Which side chains suit a nanobody on a Listeriaceae minor capsid protein?

The target is a minor capsid protein from Listeriaceae, perhaps one domain of it, and the binder is a nanobody. Numbering runs sequentially along each chain.

Target: MSLRESFFDAIDAHLNASITMFSELRLSDLDIENQDIIFRFTPSPPGQRYFDRSRLKDFSFQIIVQHESRLTAMNTIEDITESLELSNGELVPDDGSFSLVGCEIYTEPTEIGKTDKNLFMWSAMFQAELSKN

Starting nanobody: EVQLVESGGGLVQAGGFLRLSCELRGSLSSDSGVAWFRQAPGKEREFVAGMEGITVYAEFVKGRFTISRDNAKSTVYLQMSSLKPEDTAIYFCARTEKGENPFFAPFIKYWGRGTQVTVSS

Predicted starting complex, target first:
């Protein structure tokens, strides 16, 4: 199991344990048809570290919520965002593959607009640092 | 060097229409993200419309604009109708690689120079 997959699984497990969501979190590209909650890895911002610590990894990721109800989309992404402000050790993978250094909001929850299917789309972005075990 | 070139802007009366075009260097695959943003004087650049697997429009568009793409011609379009004075802005074309986010300006590396749209009352 890759480190990225272990991280996603840990996030998924954490969210399911801490909040109620209208659908499961999907590690996927965007889907135009359905109400959905999507996790996507995103590129790290420019200014990458110049020292190489092979055990320290930075993951940037985005949560996207699509829903026919604006209020449901907003409340869902706000609940997710609040749940993912995580400090050292607060995210524990089942396979023990990493230790969380921290996870913080990079971009606050924001309504992007509406899809072709009249679903409201909201997004928030996060930056996490892990220590690979 | 310059990878995106917008055209089709101009002066138009309220209620009118314009079609903006954006030519991209290189091939444009269906997996690439494309978007239009706009910036009015004194304001931040704001999202107008974008495509990556799905098509998304900002709420202020309200069905008046249509984004489309012709991958064979490496060209992106914004068909604008029912134009209002509030639509006056410089319109920027943007592209992303697969997995990058075309809906948020901070994640966009490739911008055009912009084309001015002016809507008079």
């Amino acid at each position: 199991m890759s480190l990225r997959e272990s991280f996603f699984d840990a996030i998924d497990a954490h969210l399911n344990a801490s909040i109620t969501m209208f659908s499961e979190l999907r590690l996927s590209d965007l889907d135009i048809e359905n109400q959905d909650i999507i996790f996507r890895f995103t590129p790290s911002p420019p200014g990458q570290r110049y020292f190489d610590r092979s055990r320290l990894k930075d993951f940037s990721f985005q949560i996207i919520v699509q829903h026919e109800s604006r209020l449901t989309a907003m409340n869902t992404i706000e609940d997710i965002t609040e749940s993912l402000e995580l400090s050292n050790g607060e995210l524990v993978p089942d396979d023990g593959s990493f230790s969380l250094v921290g996870c913080e909001i990079y971009t606050e929850p924001t309504e992007i607009g509406k899809t072709d299917k009249n679903l409201f789309m909201w997004s928030a972005m996060f930056q996490a640092e892990l220590s690979k075990n | 060097e310059v990878q995106l070139v917008e055209s089709g802007g101009g002066l138009v009366q309220a209620g009118g229409f314009l079609r903006l075009s954006c030519e991209l260097r290189g091939s444009l695959s269906s997996d690439s993200g494309v978007a239009w943003f706009r910036q009015a004087p004194g304001k931040e650049r704001e999202f107008v419309a974008g495509m990556e697997g799905i098509t998304v429009y900002a709420e202020f568009v309200k069905g008046r604009f249509t984004i489309s793409r012709d991958n064979a011609k490496s060209t992106v379009y914004l068909q604008m109708s029912s134009l209002k004075p509030e639509d006056t802005a410089i319109y920027f074309c943007a592209r992303t690689e697969k997995g990058e986010n075309p809906f948020f300006a901070p994640f966009i590396k490739y911008w055009g120079r912009g084309t001015q749209v002016t809507v008079s009352s």

The site joins strand residues such as R40, Q62, Y106, I112, K114, M121 and M125 to loops holding D29 to E33 and P43 to P46. It is a greasy surface with charges around it. In the starting model, the binder's F47, F103 and F104 lie against the target's I112, F107 meets Y106 and M125, I54 reaches L30 to I32 and M121, and E52 forms a salt bridge with R40. Each mutant is compared with the best design so far, the reference.

Nothing here is measured: the structures are computed, and each change in binding reflects how a structure prediction model rates that variant's interface. Whether any of these designs really binds is unknown.

What happens when two CDR3 phenylalanines become smaller, with the replacements F103I and F107L? In the reference, F103 rests against the target's I112, and F107 against Y106 and M125.

Result: The pair is computed to be unfavorable, so the starting design stays the reference. The model cannot place this mutant reliably, so its contacts cannot be read. A likely reason is the loss of two aromatic rings from a greasy surface.

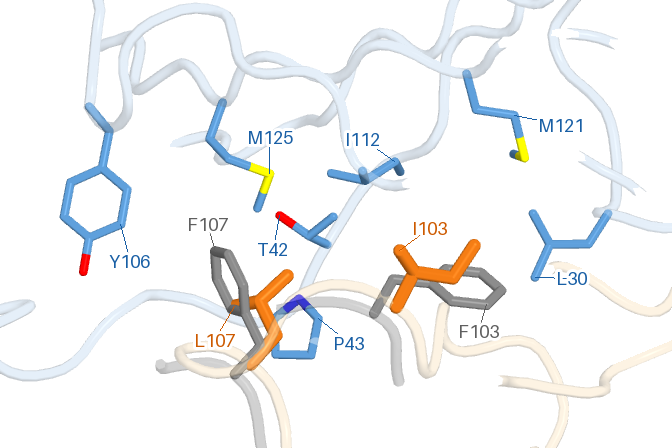
F103I and F107L, with the old side chains in gray, the new ones in orange and target residues including I112, Y106 and M125 in blue. The close-ups each come from a single predicted structure, whose polar contacts are dashed; some don't hold up in repeat predictions, and the text doesn't count them.

Now move to CDR2. What do G53D and Y57L do together? G53 has no steady target contact, while Y57 pairs backbone to backbone with the target's K114.

Result: Predicted binding is weaker, and the reference is unchanged. No trustworthy placement emerges. The bond at 57 does not depend directly on the side chain, so the contacts leave the drop unexplained.

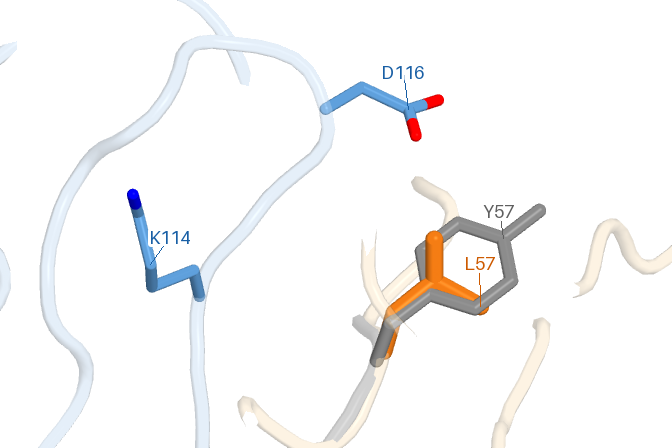
Y57L laid onto the earlier design's pose, with the target's K114 and D116.

Could Y57 take a negative charge while a greasy CDR3 residue turns small and polar? The replacements are Y57E and F104T. F104 covers the target's I112, S123 and M125.

Result: This mutant is less likely to bind, by the model, and is not carried forward. Its position on the target is uncertain. Threonine probably covers I112 and M125 less well than phenylalanine, though the two changes cannot be separated.

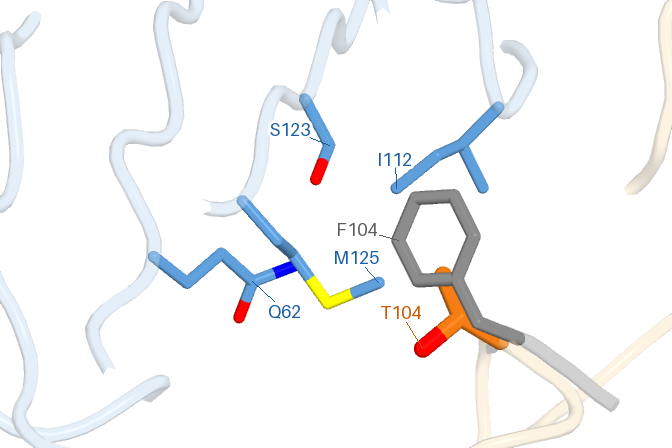
F104T beside the target's Q62, I112, S123 and M125.

What if G53 gains a small hydroxyl and F103 a charge, through G53S and F103D? Glycine 53 still lacks a steady partner, and F103 still sits on the target's I112.

Result: A predicted loss, and the reference holds. The model finds no dependable pose. Aspartate's charge is probably a poor match for greasy I112, but G53S may also contribute.

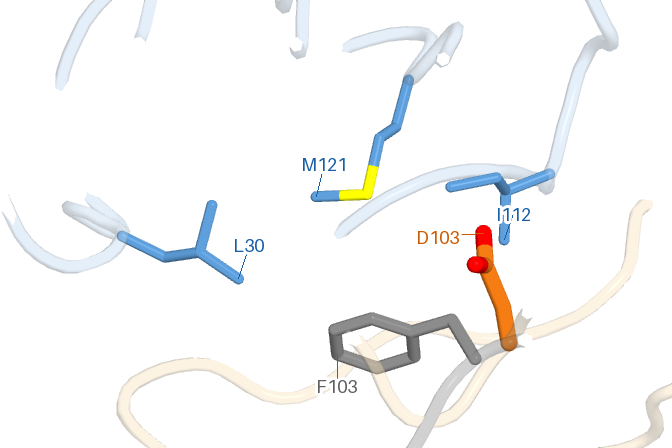
F103D laid onto the earlier design's pose, near the target's L30, I112 and M121.

How does the CDR2 strand respond to Y57D with A58H? Y57 keeps its backbone pairing with the target's K114, and A58 only grazes I112 and G113.

Result: The pair is predicted to be harmful, so neither replacement is kept. The placement is again unreliable. Histidine is much bulkier than alanine and may crowd this close spot, but Y57D is not tested apart from it.

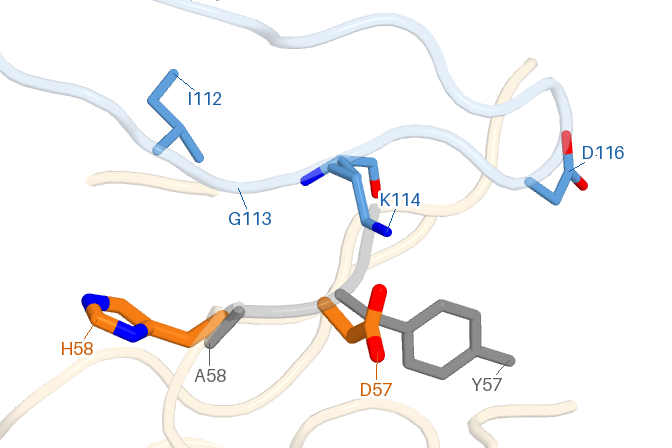
Y57D and A58H near the target's I112, G113, K114 and D116.

Suppose position 57 turns positive and position 104 gets a polar ring: Y57K and F104H. The old residues are the K114 partner and the phenylalanine over the target's I112, S123 and M125.

Result: Predicted binding is weaker than the reference, which remains the starting design. No contacts can be read with confidence. Lysine would bring like charge near the target's K114, a possible reason, though F104H came with it.

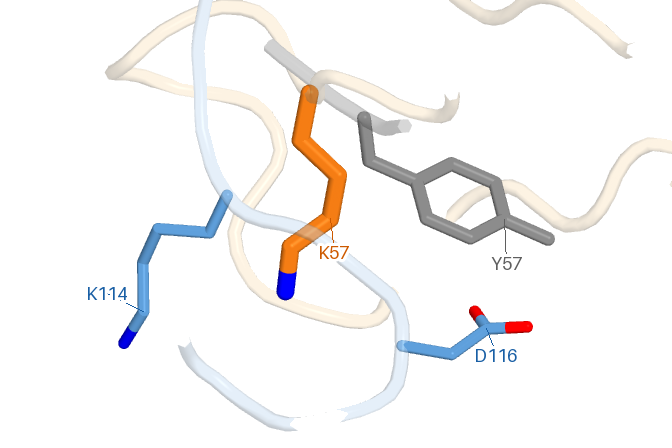
Y57K laid onto the earlier design's pose, with the target's K114 and D116.

Is leucine an adequate stand-in at two greasy positions? The mutant carries I54L and F103L. I54 touches the target's L30, D31, I32 and M121; F103 touches I112.

Result: It is computed to be unfavorable, and the reference does not move. The model gives no settled position. Both new residues are still greasy, so greasiness alone does not seem to be enough; shape may matter.

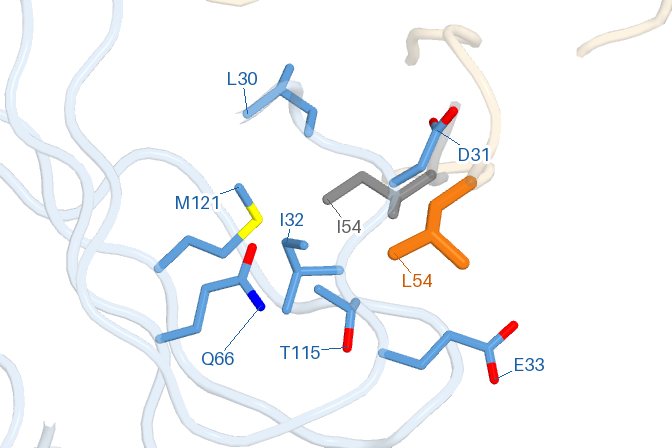
I54L among target residues including L30, D31, I32 and M121.

What if E52 gives up its charge while F104 becomes histidine, as E52I and F104H? E52 holds the salt bridge with the target's R40, and F104 covers I112, S123 and M125.

Result: This is a large predicted gain, and both replacements enter the reference. I52 only skims L30, and H104 lightly meets T107 and M125. Elsewhere, K98 reaches D29, the backbone of E100 hydrogen-bonds to R40, and N101 meets M125. The direct contacts at 52 and 104 shrink, so the gain may come from the loop settling differently.

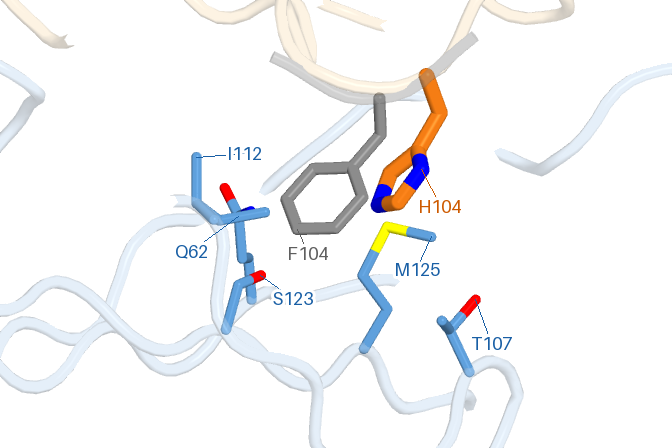
F104H near the target's Q62, T107, I112, S123 and M125.

With I52 and H104 in place, what do Y57V and F107I do? Y57 still pairs with the target's K114 through the backbone, and F107 now lies on P45, P46 and M125.

Result: The mutant is far less likely to bind, by the model, and the reference stays. Its pose is unreliable. Isoleucine lacks the flat ring that suits prolines, which may be part of the reason.

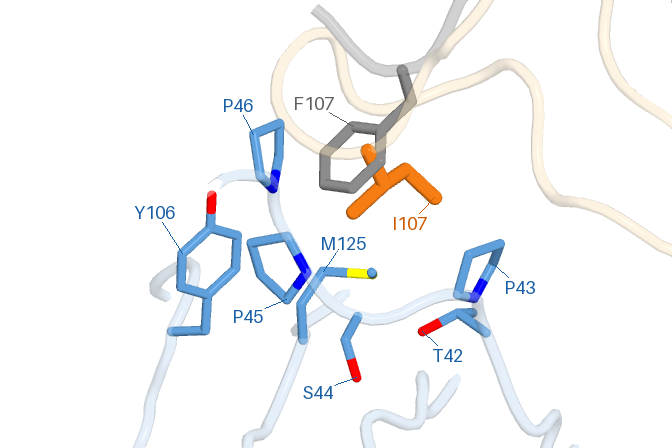
F107I near target residues including P45, P46, Y106 and M125.

Can A58, which only grazes the target's I112 and G113, become larger? Here A58L is the sole replacement.

Result: Predicted binding is much weaker, and alanine remains. The model no longer places the nanobody dependably. Since nothing else changed, the loss belongs to leucine, whose extra bulk probably does not fit.

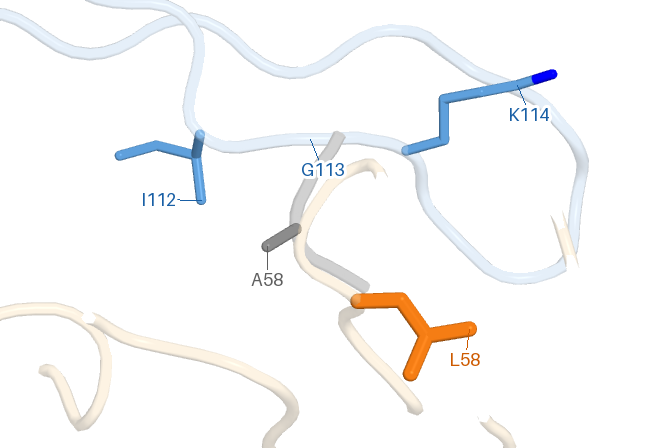
A58L laid onto the earlier design's pose, with the target's I112, G113 and K114.

Does it matter which positive residue sits at 109? K109R is tested alone, at a position with no steady target contact.

Result: The replacement is predicted to be harmless, with binding about the same, and lysine is kept. R109 finds no steady partner either, and I54 loses its touch on L30. Keeping the charge at a position without a partner fits the small effect.

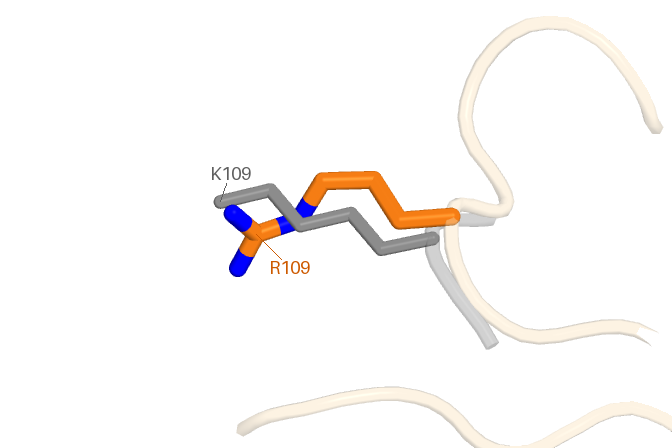
K109R, with no target residue close enough to be drawn.

What follows from N101T together with F107W? N101 meets the target's M125, and F107 lies on P45, P46 and M125.

Result: The pair is computed to be favorable, and both replacements join the reference. T101 keeps M125 and hydrogen-bonds to Q62. W107 spans S44, P45, S60, Y106 and M125, and hydrogen-bonds to T107. Tryptophan's larger aromatic surface is a plausible reason, but the shares of the two changes are unknown.

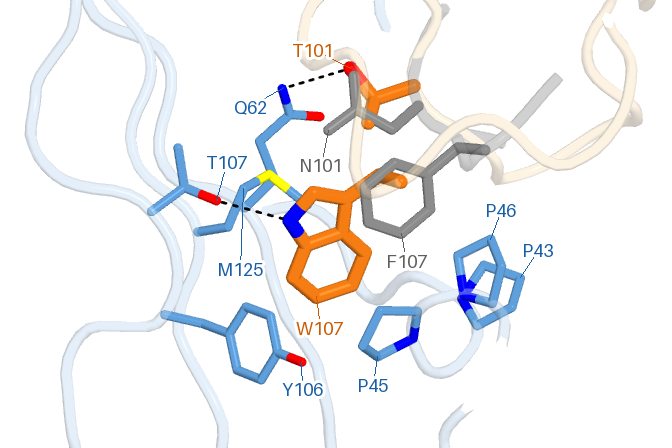
N101T and F107W near target residues including Q62, P45, Y106, T107 and M125.

How much freedom does the start of CDR3 have? The replacements are G99S and E100D. G99 skims the target's R40, F41, T42 and P43; E100 rests on P43 and bonds to R40 through its backbone.

Result: A large predicted loss, so the reference stands. D100 keeps the backbone bond but leaves P43, and S99 no longer nears F41. T101 also loses its bond to Q62. Aspartate's shorter side chain may explain the lost P43 contact, but not necessarily the whole drop.

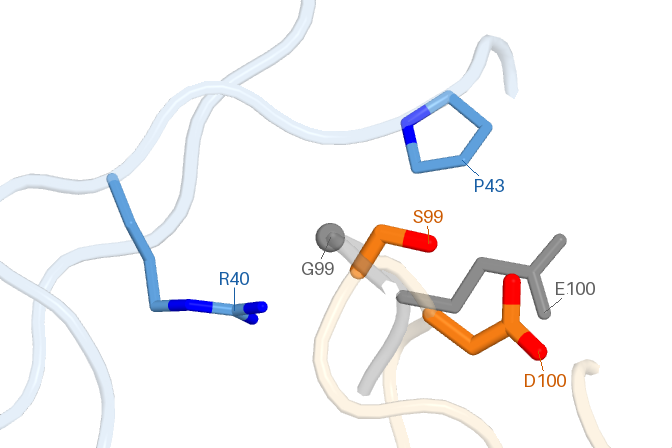
G99S and E100D beside the target's R40 and P43.

What if I54 becomes charged and W107 returns to phenylalanine, as I54E and W107F? I54 touches the target's D31, E33 and M121, while W107 has its wide set of contacts and its bond to T107.

Result: The mutant is predicted to be harmful, and neither change is kept. E54 now hydrogen-bonds to Q66 and meets T115, while F107 keeps only Y106 and M125. The smaller ring covers less surface, a likely contributor alongside the change at 54.

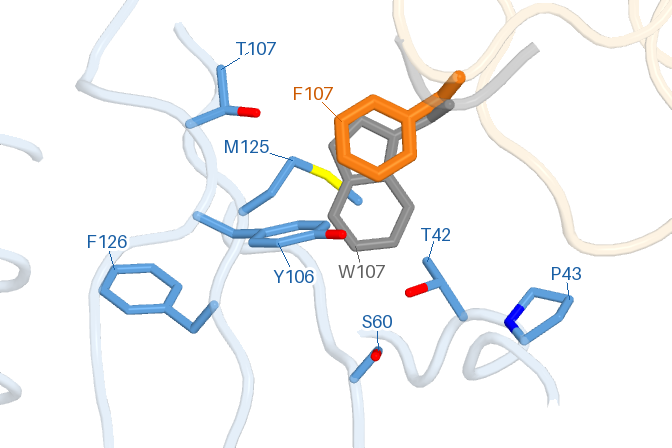
W107F near target residues including S60, Y106, T107 and M125.

Can CDR3 accept two much larger residues, G99W and P106R? G99 skims the target's R40, F41, T42 and P43, and P106 comes near P46.

Result: Predicted binding is far weaker, and the reference is untouched. No reliable pose remains. Tryptophan in place of glycine adds great bulk at a close spot, which may not fit, though P106R is not ruled out.

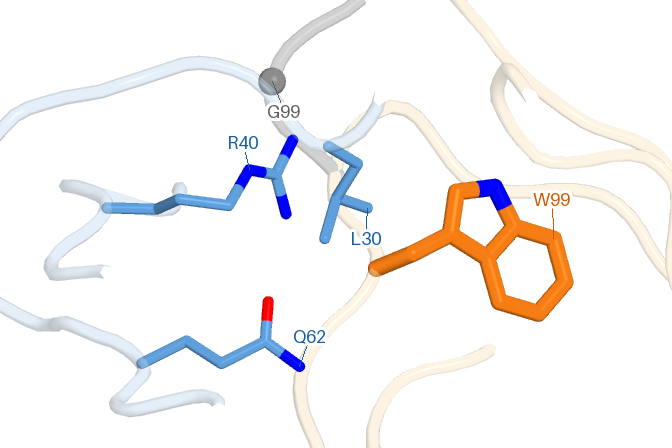
G99W laid onto the earlier design's pose, with the target's L30, R40 and Q62.

What does I52E do on its own? In the reference, I52 rests against the target's L30, with R40 nearby.

Result: The single replacement is predicted to be helpful and is carried forward. E52 forms a salt bridge with R40, while I54 gives up M121. The attraction of opposite charges probably outweighs the lost greasy contacts.

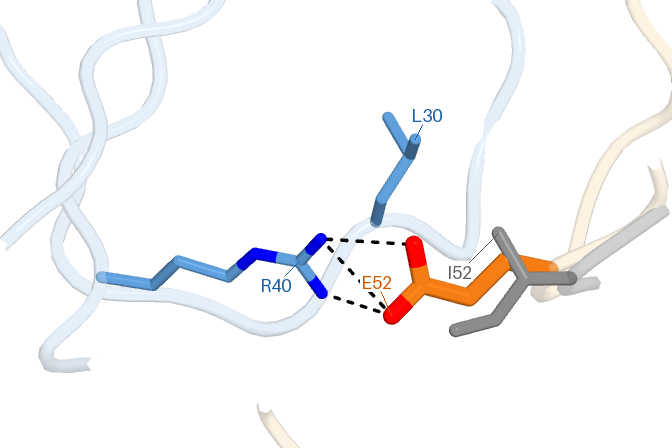
I52E between the target's L30 and R40.

Could V56 carry a charge too? V56D is made alone, where valine lies against the target's I112, G113, K114 and M121.

Result: It is computed to be strongly unfavorable, and valine stays. The model loses its dependable placement. Despite K114 nearby, a charged side chain is probably a poor exchange for valine beside I112 and M121.

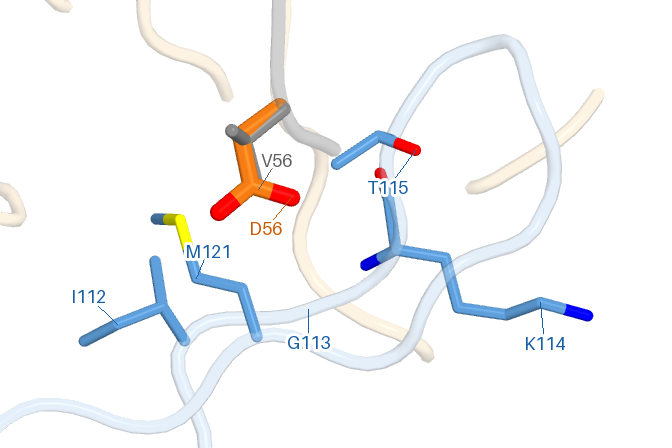
V56D laid onto the earlier design's pose, near target residues including I112, K114 and M121.

Finally, what do E100R and F103Y do? E100 rests on the target's P43, and F103 on L30, I112 and M121.

Result: The mutant is much less likely to bind, by the model, and is set aside. R100 keeps P43 and its side chain bonds to the backbone of S44, but Y103 loses L30. I54, H104 and W107 each lose a contact as well. Tyrosine's added polarity may suit this greasy spot poorly, though the arginine shares the blame.

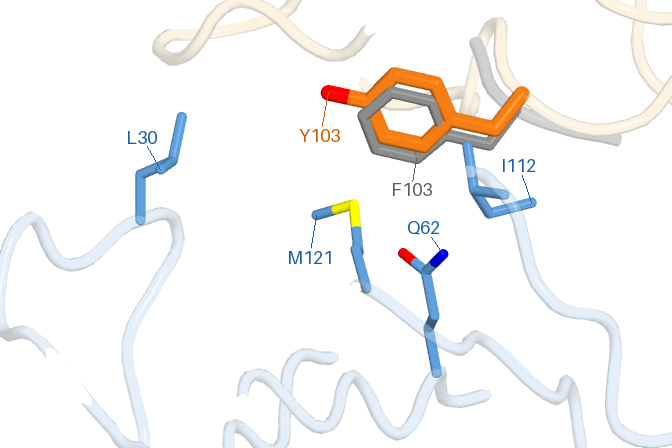
F103Y near the target's L30, Q62, I112 and M121.

The best design overall is therefore the I52E mutant. It differs from the start by N101T, F104H and F107W, with glutamate back at 52, and its predicted binding is far stronger than the start's.

Final nanobody: EVQLVESGGGLVQAGGFLRLSCELRGSLSSDSGVAWFRQAPGKEREFVAGMEGITVYAEFVKGRFTISRDNAKSTVYLQMSSLKPEDTAIYFCARTEKGETPFHAPWIKYWGRGTQVTVSS

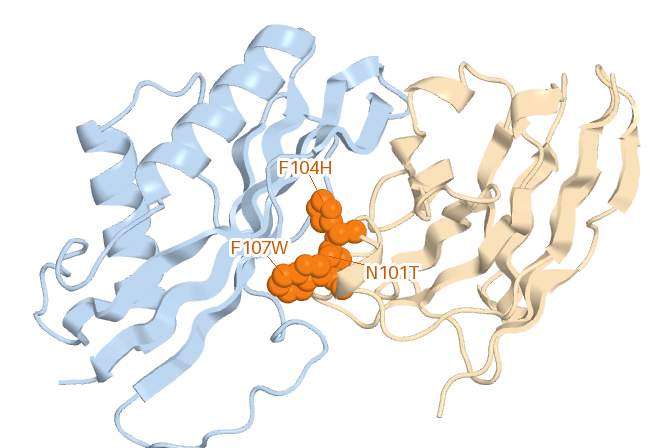
The whole final complex, with the target in pale blue, the binder in pale orange and the side chains that differ from the start as orange spheres.

What does this target want from a binder? The predictions favor a negative side chain at 52, facing the target's R40, and a greasy, uncharged one at 56, against I112 and M121. They favor keeping alanine at 58, where leucine alone is costly. At 107 they favor a broad aromatic, with tryptophan ahead of phenylalanine and both leucine and isoleucine in losing pairs. Phenylalanine at 103 outlasts isoleucine, leucine, aspartate and tyrosine, and tyrosine at 57 outlasts five alternatives, but all of those came in pairs, so the evidence is softer. The same caution covers keeping I54, G99 and E100. Histidine at 104 belongs to the best design, yet it also appeared in a losing pair, and threonine at 101 was never tested alone. Position 109 accepts lysine or arginine. What the predictions advise against most clearly is a charge at 56 or added bulk at 58.